# A minibinder for the DUF427 domain-containing protein of Paracoccaceae

The binder covers a surface of the Paracoccaceae DUF427 domain-containing protein made of strands, loops and a short helical stretch. Exposed backbone and nonpolar side chains lie here among charged residues.

Target sequence: MTTITIRPAAGSYTIRAKGAILGETSRAVELLEGGRAPVIYVPREDMAMAFLDPSDRQTTCPHKGVASYYSVATPEGRLQDVVWSYENPKPGAEGIKGYLAFYPDVMVQRV

Starting binder: MKEKEKLLKKIIKIFKSSNDEFNKAKGKLFERLLKRADSDEKKEHILRLAIEQLEKYLPKDYKKIKKEIEEVMAQ

Computed backbone of the complex, before any changes:
Amino acid sequence: MTTITIRPAAGSYTIRAKGAILGETSRAVELLEGGRAPVIYVPREDMAMAFLDPSDRQTTCPHKGVASYYSVATPEGRLQDVVWSYENPKPGAEGIKGYLAFYPDVMVQRV
Amino acid sequence: MKEKEKLLKKIIKIFKSSNDEFNKAKGKLFERLLKRADSDEKKEHILRLAIEQLEKYLPKDYKKIKKEIEEVMAQ
């Protein structure tokens, strides 16, 4: 049995790629799953979405649903498939619907 | 803080007026962040980010207002 908890993440977070500010949010949430390290999810309203290019890549999580991916395009270069989102998450993961999460290539820093 | 907010709005205009799509998007981001800011601390934080990004991505524009930035940020 896998338990998913979604809760507000304390404080503000700055999102950067290759030196460019991509966003900043005080409305991030943490997703906790089965004792794994928390994953920070950011509402897309707090992101400069022009830096994000939709990708054809998708993966499936049995517990969260289908993840869609974005690449990051900045003046300094491109990072392929470093952002994911659950556009139509399964029950229990509704709290991250349309939010964005990031691989380590994208720096998510608490302010 | 009135001078700092005025400076931030000036920097936002500079970004939004850029011919570069990334700089325009950055200007729109800072504008949204300013509208949501509910404290002087948040506004000042946004201003410091905007100055950093101006210097890095629009250095000619930064140089034009560098003295104003220094005066406003010194208090």

From binder helix 2, F22 and L29 rest against the target around F51 and G23, respectively. From helix 3, Q53 and Y57 hydrogen-bond to the target backbone between G19 and I21. All structures and binding outcomes here are computed, and none are measured. Each mutant is compared with its parent, the best design so far, and swap positions always refer to the binder.

1. The swap is Q to H at position 53, where glutamine lies against target A20 and I21 and hydrogen-bonds to the backbone of G19 and I21. The mutant is predicted to bind far worse and is dropped. It has no reliable placement on the target, perhaps because a rigid ring cannot reproduce the amide's hydrogen-bond geometry.

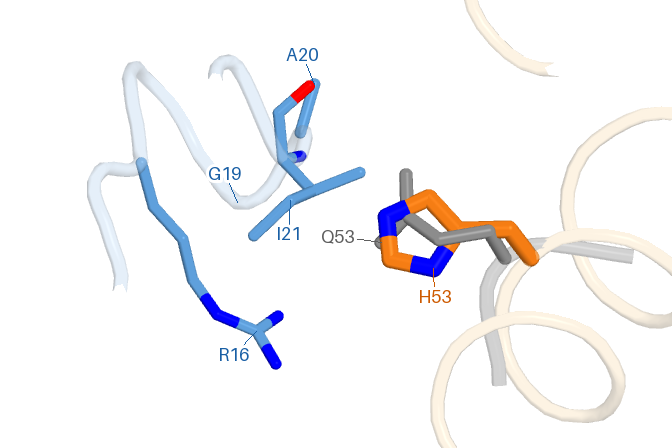
Q to H at position 53, with the old side chain gray, the new one orange and target R16, G19, A20 and I21 blue. In every panel, a dashed line is a polar contact in that particular model; only those that persist from model to model count as bonds in the text.

2. In helix 3, L to M at position 49 replaces a leucine that grazes target R16, I21 and E24. Predicted binding is about the same, and the parent stays. Methionine settles against target I21 and E24, but its flexibility may offset the closer fit.

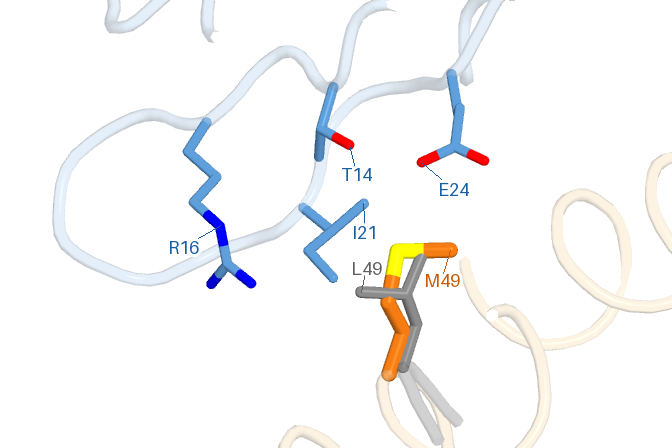
L to M at position 49, beside target T14, R16, I21 and E24.

3. This mutant combines F to Y at position 22 with Q to W at position 53. The phenylalanine contacts target F51, A73, T74 and P75, while the glutamine bonds to the G19 and I21 backbone. The pair underperforms severely in silico and is discarded. No dependable bound arrangement emerges. Burying a hydroxyl or trading the amide for a bulky ring could each be responsible.

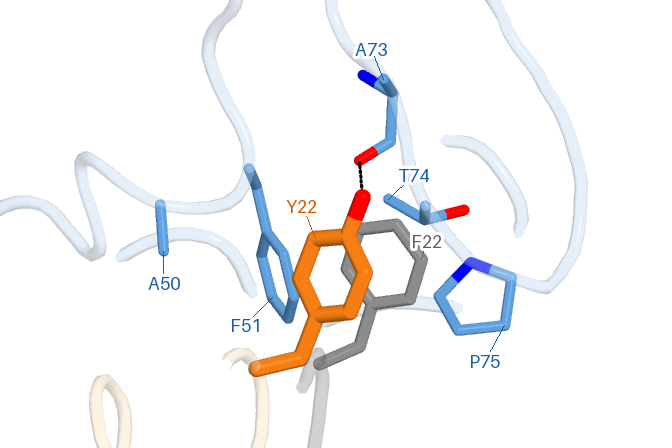
F to Y at position 22, among target A50, F51, A73, T74 and P75.

4. K to Q at position 56 alters a helix 3 lysine in marginal contact with target G19 and E76. The mutant performs much like the parent in silico and is not kept. Glutamine hydrogen-bonds to target E76, possibly an even trade for a loose charge attraction.

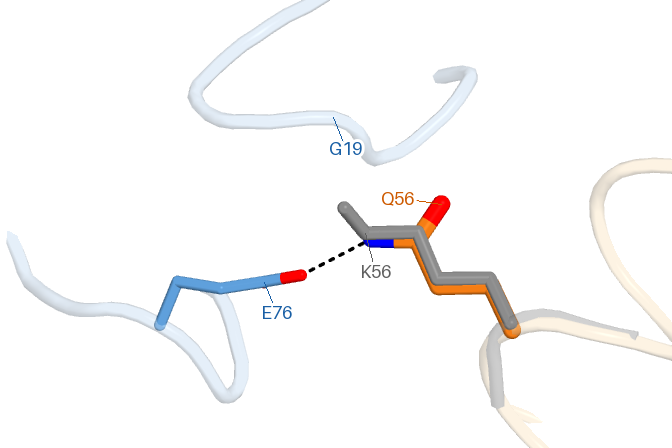
K to Q at position 56, near target G19 and E76.

5. K to E at position 26 reverses a helix 2 charge that only brushes target A20, I21 and F51. Predicted binding hardly moves, so lysine stays. Binder E26 and A25 now meet target F51, and binder L29 reaches target I21. Binder F22 gains target A20 but loses A73 and T74, so the changes may cancel.

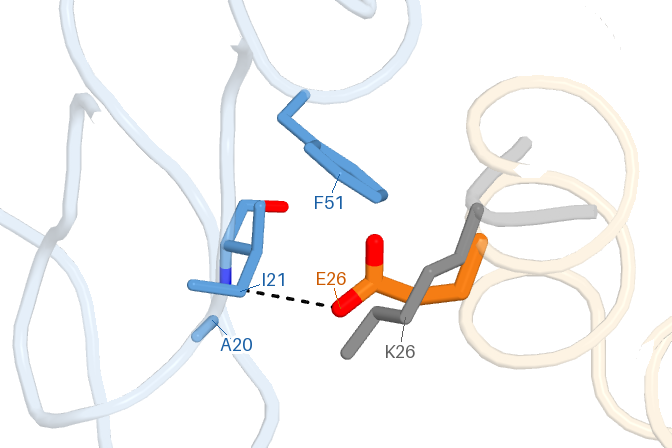
K to E at position 26, with target A20, I21 and F51.

6. V is smaller than L, and L to V at position 29 places it where leucine contacts target G23 and A48. Predicted binding is far worse, and the parent is retained. The mutant lacks a credible docked position. Valine may be too short to reach this surface, and its branching near the backbone is less suited to a helix.

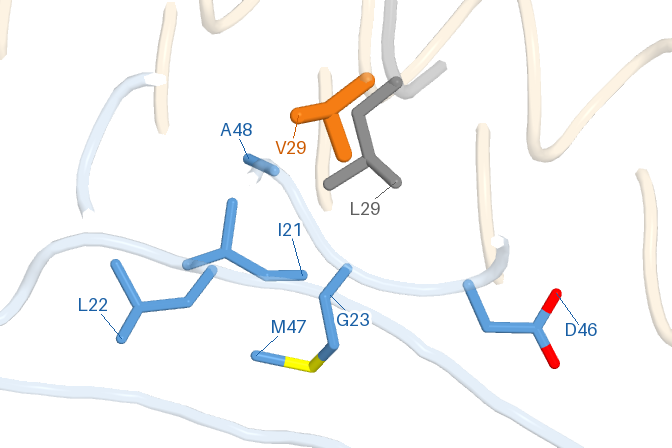
L to V at position 29, facing target I21 to G23 and D46 to A48.

7. L to F at position 29 replaces the same leucine over target G23 and A48. This mutant outperforms the parent in silico and takes its place. The ring keeps those contacts and adds target L22 and M47, probably filling the room above a glycine, which has no side chain. Elsewhere, binder A25 meets target F51, binder K26 hydrogen-bonds to the target I21 backbone, and binder K42 forms a salt bridge with target E24.

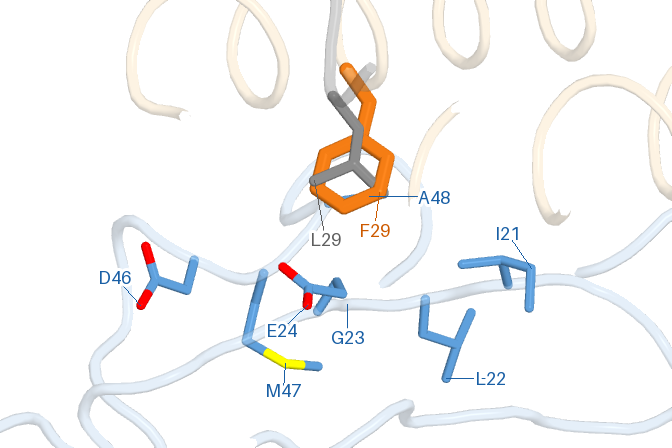
L to F at position 29, facing target I21 to E24 and D46 to A48.

8. F to S at position 22 accompanies K to G at position 42. The phenylalanine touches target F51 and P75, and the helix 3 lysine pairs with target E24 and hydrogen-bonds to S26. The mutant is predicted to bind much worse and is set aside. Its placement is uncertain. Lost nonpolar contact, a lost salt bridge and a helix loosened by glycine are all plausible causes.

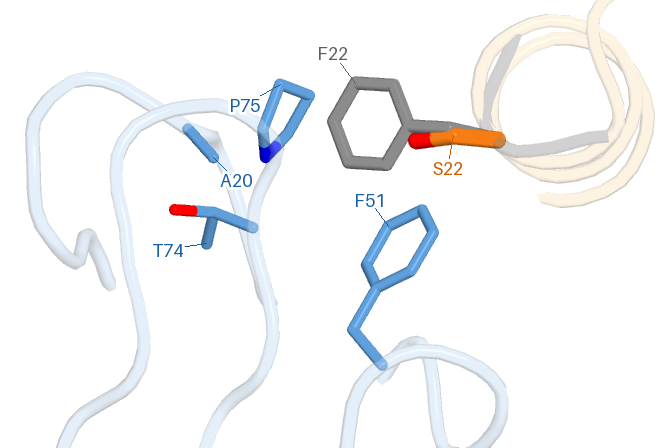
F to S at position 22, overlaid on the parent's pose, with target A20, F51, T74 and P75.

9. F to R at position 22 changes only the ring lying against target F51 and P75. In silico the mutant underperforms by a wide margin, so phenylalanine remains. No trustworthy complex is obtained, which suggests that this largely nonpolar patch poorly accommodates a flexible, charged side chain.

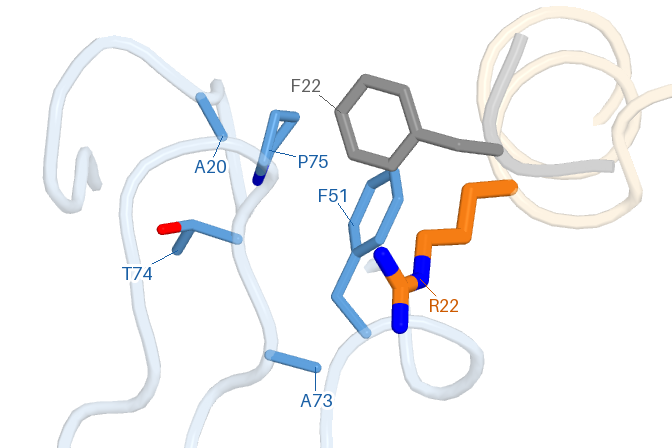
F to R at position 22, among target A20, F51, A73, T74 and P75.

10. K to R at position 26 replaces a lysine that now contacts target F51 and hydrogen-bonds to the I21 backbone. The mutant is predicted to bind better and becomes the parent. Arginine keeps the F51 contact without that bond. Binder F22 regains target A73 and T74, while binder A25 leaves target F51. The broad guanidinium group may help seat the neighbouring F22 ring.

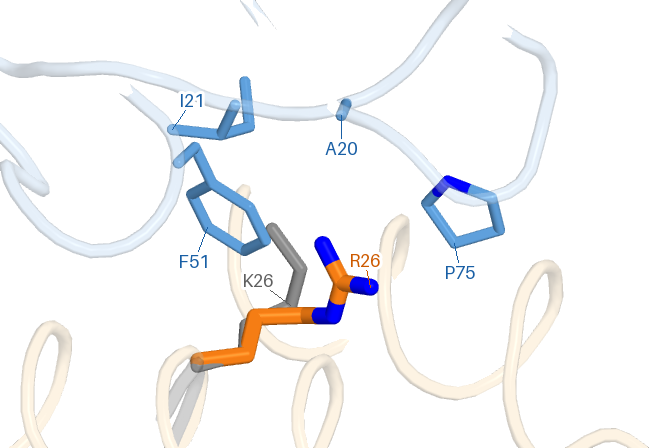
K to R at position 26, with target A20, I21, F51 and P75.

11. I to L at position 46 alters a helix 3 residue with no lasting target contact. The computed outcome is essentially unchanged, and isoleucine stays. Leucine just reaches target E24, while binder K42 loses its salt bridge to that residue and binder L49 its packing there. These contacts seem able to shift at little cost.

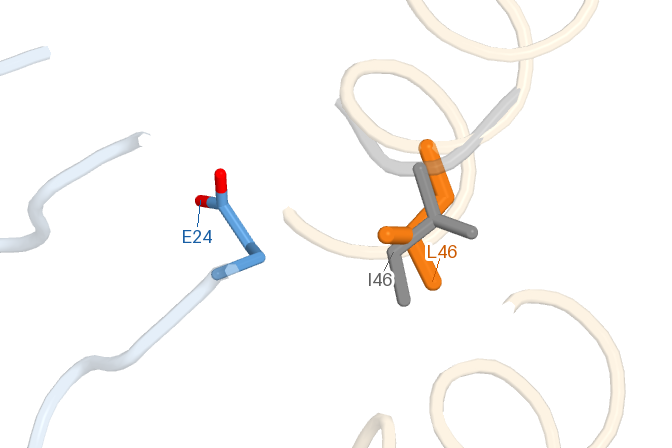
I to L at position 46, near target E24.

12. In helix 2, E to F at position 21 joins A to H at position 25. The glutamate has no persistent target contact, and the alanine skims target A50. The mutant outperforms the parent in silico, and both swaps are carried forward. Both new rings rest on target A50 and F51. Binder F29 adds target I21, while binder Y57 loses target P75 and E76. Fuller cover of the nonpolar helical patch probably explains the gain, though this mutant cannot divide the credit.

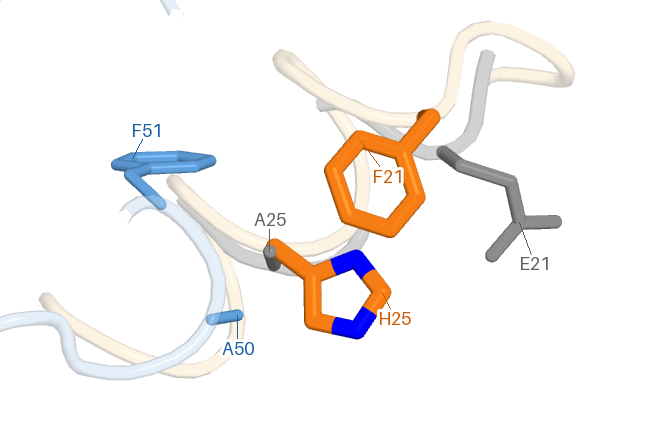
E to F at position 21 and A to H at position 25, beside target A50 and F51.

13. F to M at position 21 exchanges the ring on target A50 and F51 for a flexible nonpolar chain. Predicted binding is worse, so phenylalanine is kept. Methionine makes no sustained contact, and binder F29 loses target I21. The ring itself therefore appears to contribute, probably through its broad, rigid face.

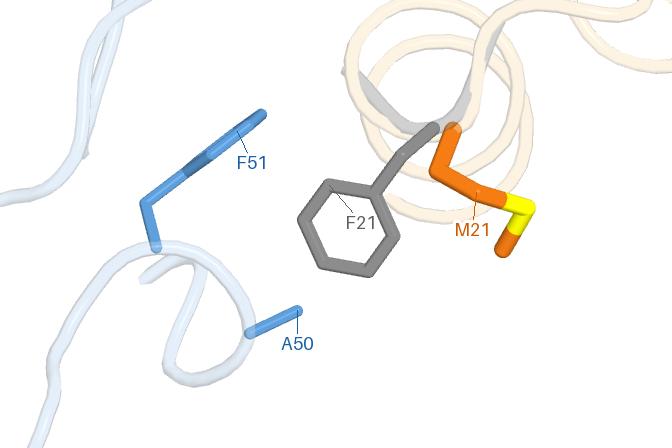
F to M at position 21, beside target A50 and F51.

14. R to M at position 36 comes with E to K at position 41. The helix 2 arginine forms a salt bridge with target D46 but lies near the positive target R27, and the helix 3 glutamate has no regular partner. The mutant roughly matches the parent in silico and is not adopted. Methionine grazes target E45 and D46, and lysine stays off the interface. Relief of repulsion may balance the lost bridge.

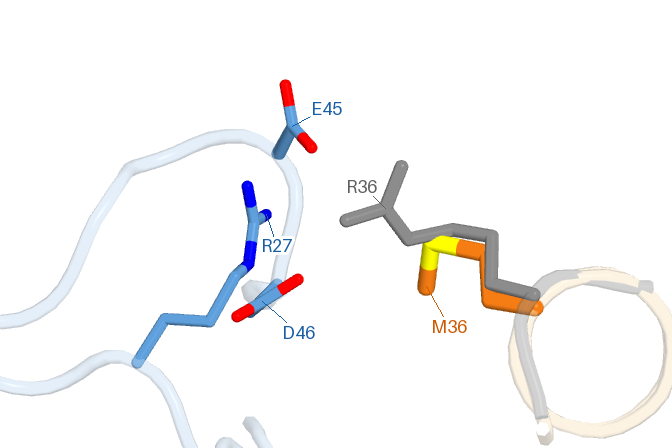
R to M at position 36, near target R27, E45 and D46.

15. R to K at position 26 is paired with R to M at position 32, both in helix 2. In this parent, R26 lightly touches target A20 and F51, and R32 hydrogen-bonds to the target M47 backbone. The mutant underperforms in silico, and both arginines stay. Lysine brushes target A20, I21 and F51, and methionine only skims E45. Binder F29 loses target D46, while binder Y57 regains target P75. The cost could come from the missing backbone bond, the reversal of an earlier gain, or both.

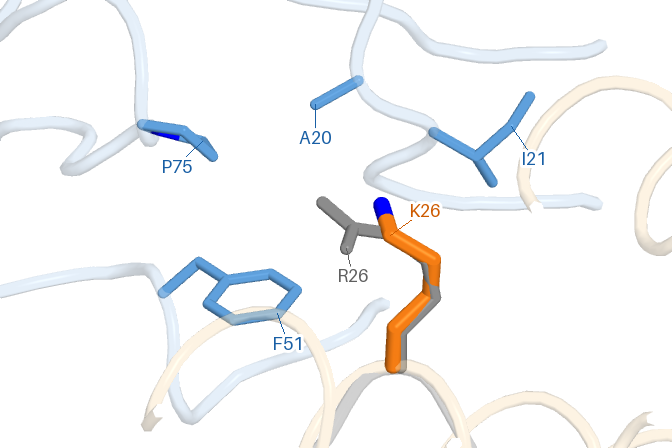
R to K at position 26, with target A20, I21, F51 and P75.

16. R to K at position 36 and K to R at position 42 both preserve charge. The old arginine pairs with target D46 near R27, and the old lysine engages target E24 and S26. Predicted binding stays about level, leaving the parent in place. Both salt bridges persist, as does the nearness to target R27. Binder K36 adds a hydrogen bond to the target E45 backbone, while binder R42 lacks the bond to target S26. Either basic residue seems to serve.

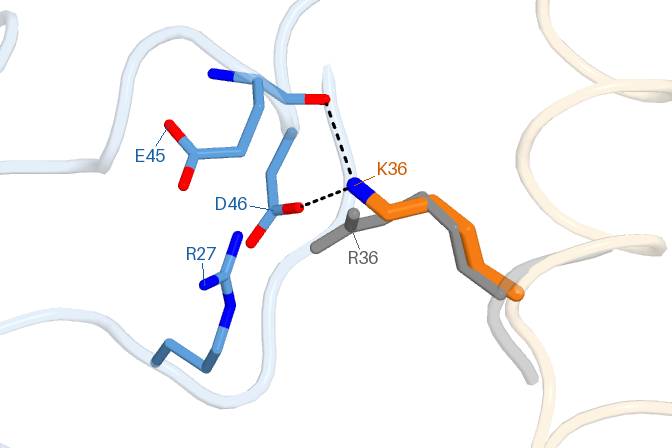
R to K at position 36, near target R27, E45 and D46.

17. R to M at position 32 is combined with E to A at position 52. The arginine bonds to the target M47 backbone, and the helix 3 glutamate forms a salt bridge with target R16. The mutant is predicted to bind far worse and is dropped. It cannot be placed reliably, and neither new side chain can make those polar contacts. Mutant 15 remains docked with methionine at 32, which hints that losing E52 matters, although neither swap is tested alone.

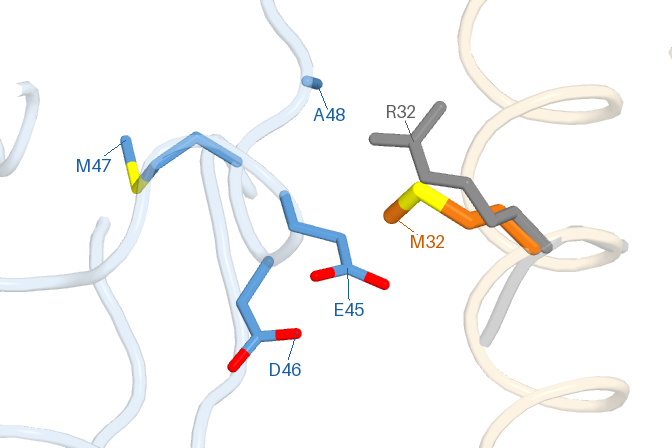
R to M at position 32, overlaid on the parent's pose, with target E45, D46, M47 and A48.

The best design is mutant 12, which is predicted to bind far better than the starting binder. It carries L to F at position 29, K to R at position 26, E to F at position 21 and A to H at position 25.

Final binder: MKEKEKLLKKIIKIFKSSNDFFNKHRGKFFERLLKRADSDEKKEHILRLAIEQLEKYLPKDYKKIKKEIEEVMAQ

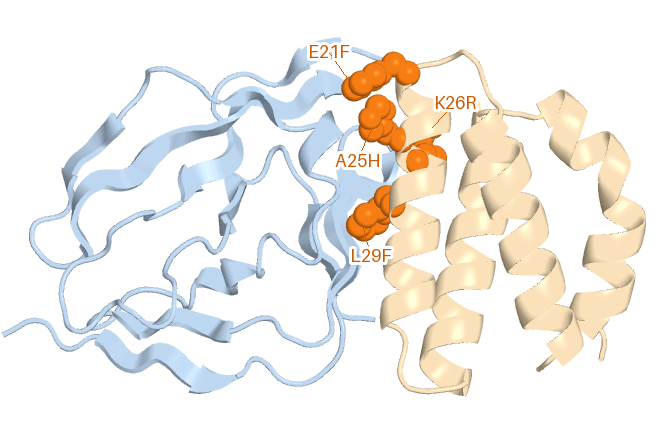
The final complex, with the target pale blue, the binder pale orange and side chains that differ from the start as orange spheres.

Against this target, the predictions favor aromatic side chains along binder helix 2. Phenylalanine suits position 29 over target G23 and A48, position 22 between target F51 and P75, and position 21 on target A50 and F51. Histidine at 25 shares that last patch, though its separate value is untested, and arginine is preferred to lysine at 26.

The predictions also favor keeping the surrounding polar contacts, most clearly glutamine at 53 for the backbone of target G19 and I21. Paired swaps give less direct support for arginine at 32 against target M47, glutamate at 52 against target R16 and a basic residue at 42 against target E24. Binder positions 36, 41, 46, 49 and 56 tolerate the swaps tried. The changes to avoid are shortening position 29 to valine, putting a charged or small polar residue at 22, and replacing the amide at 53 with a ring.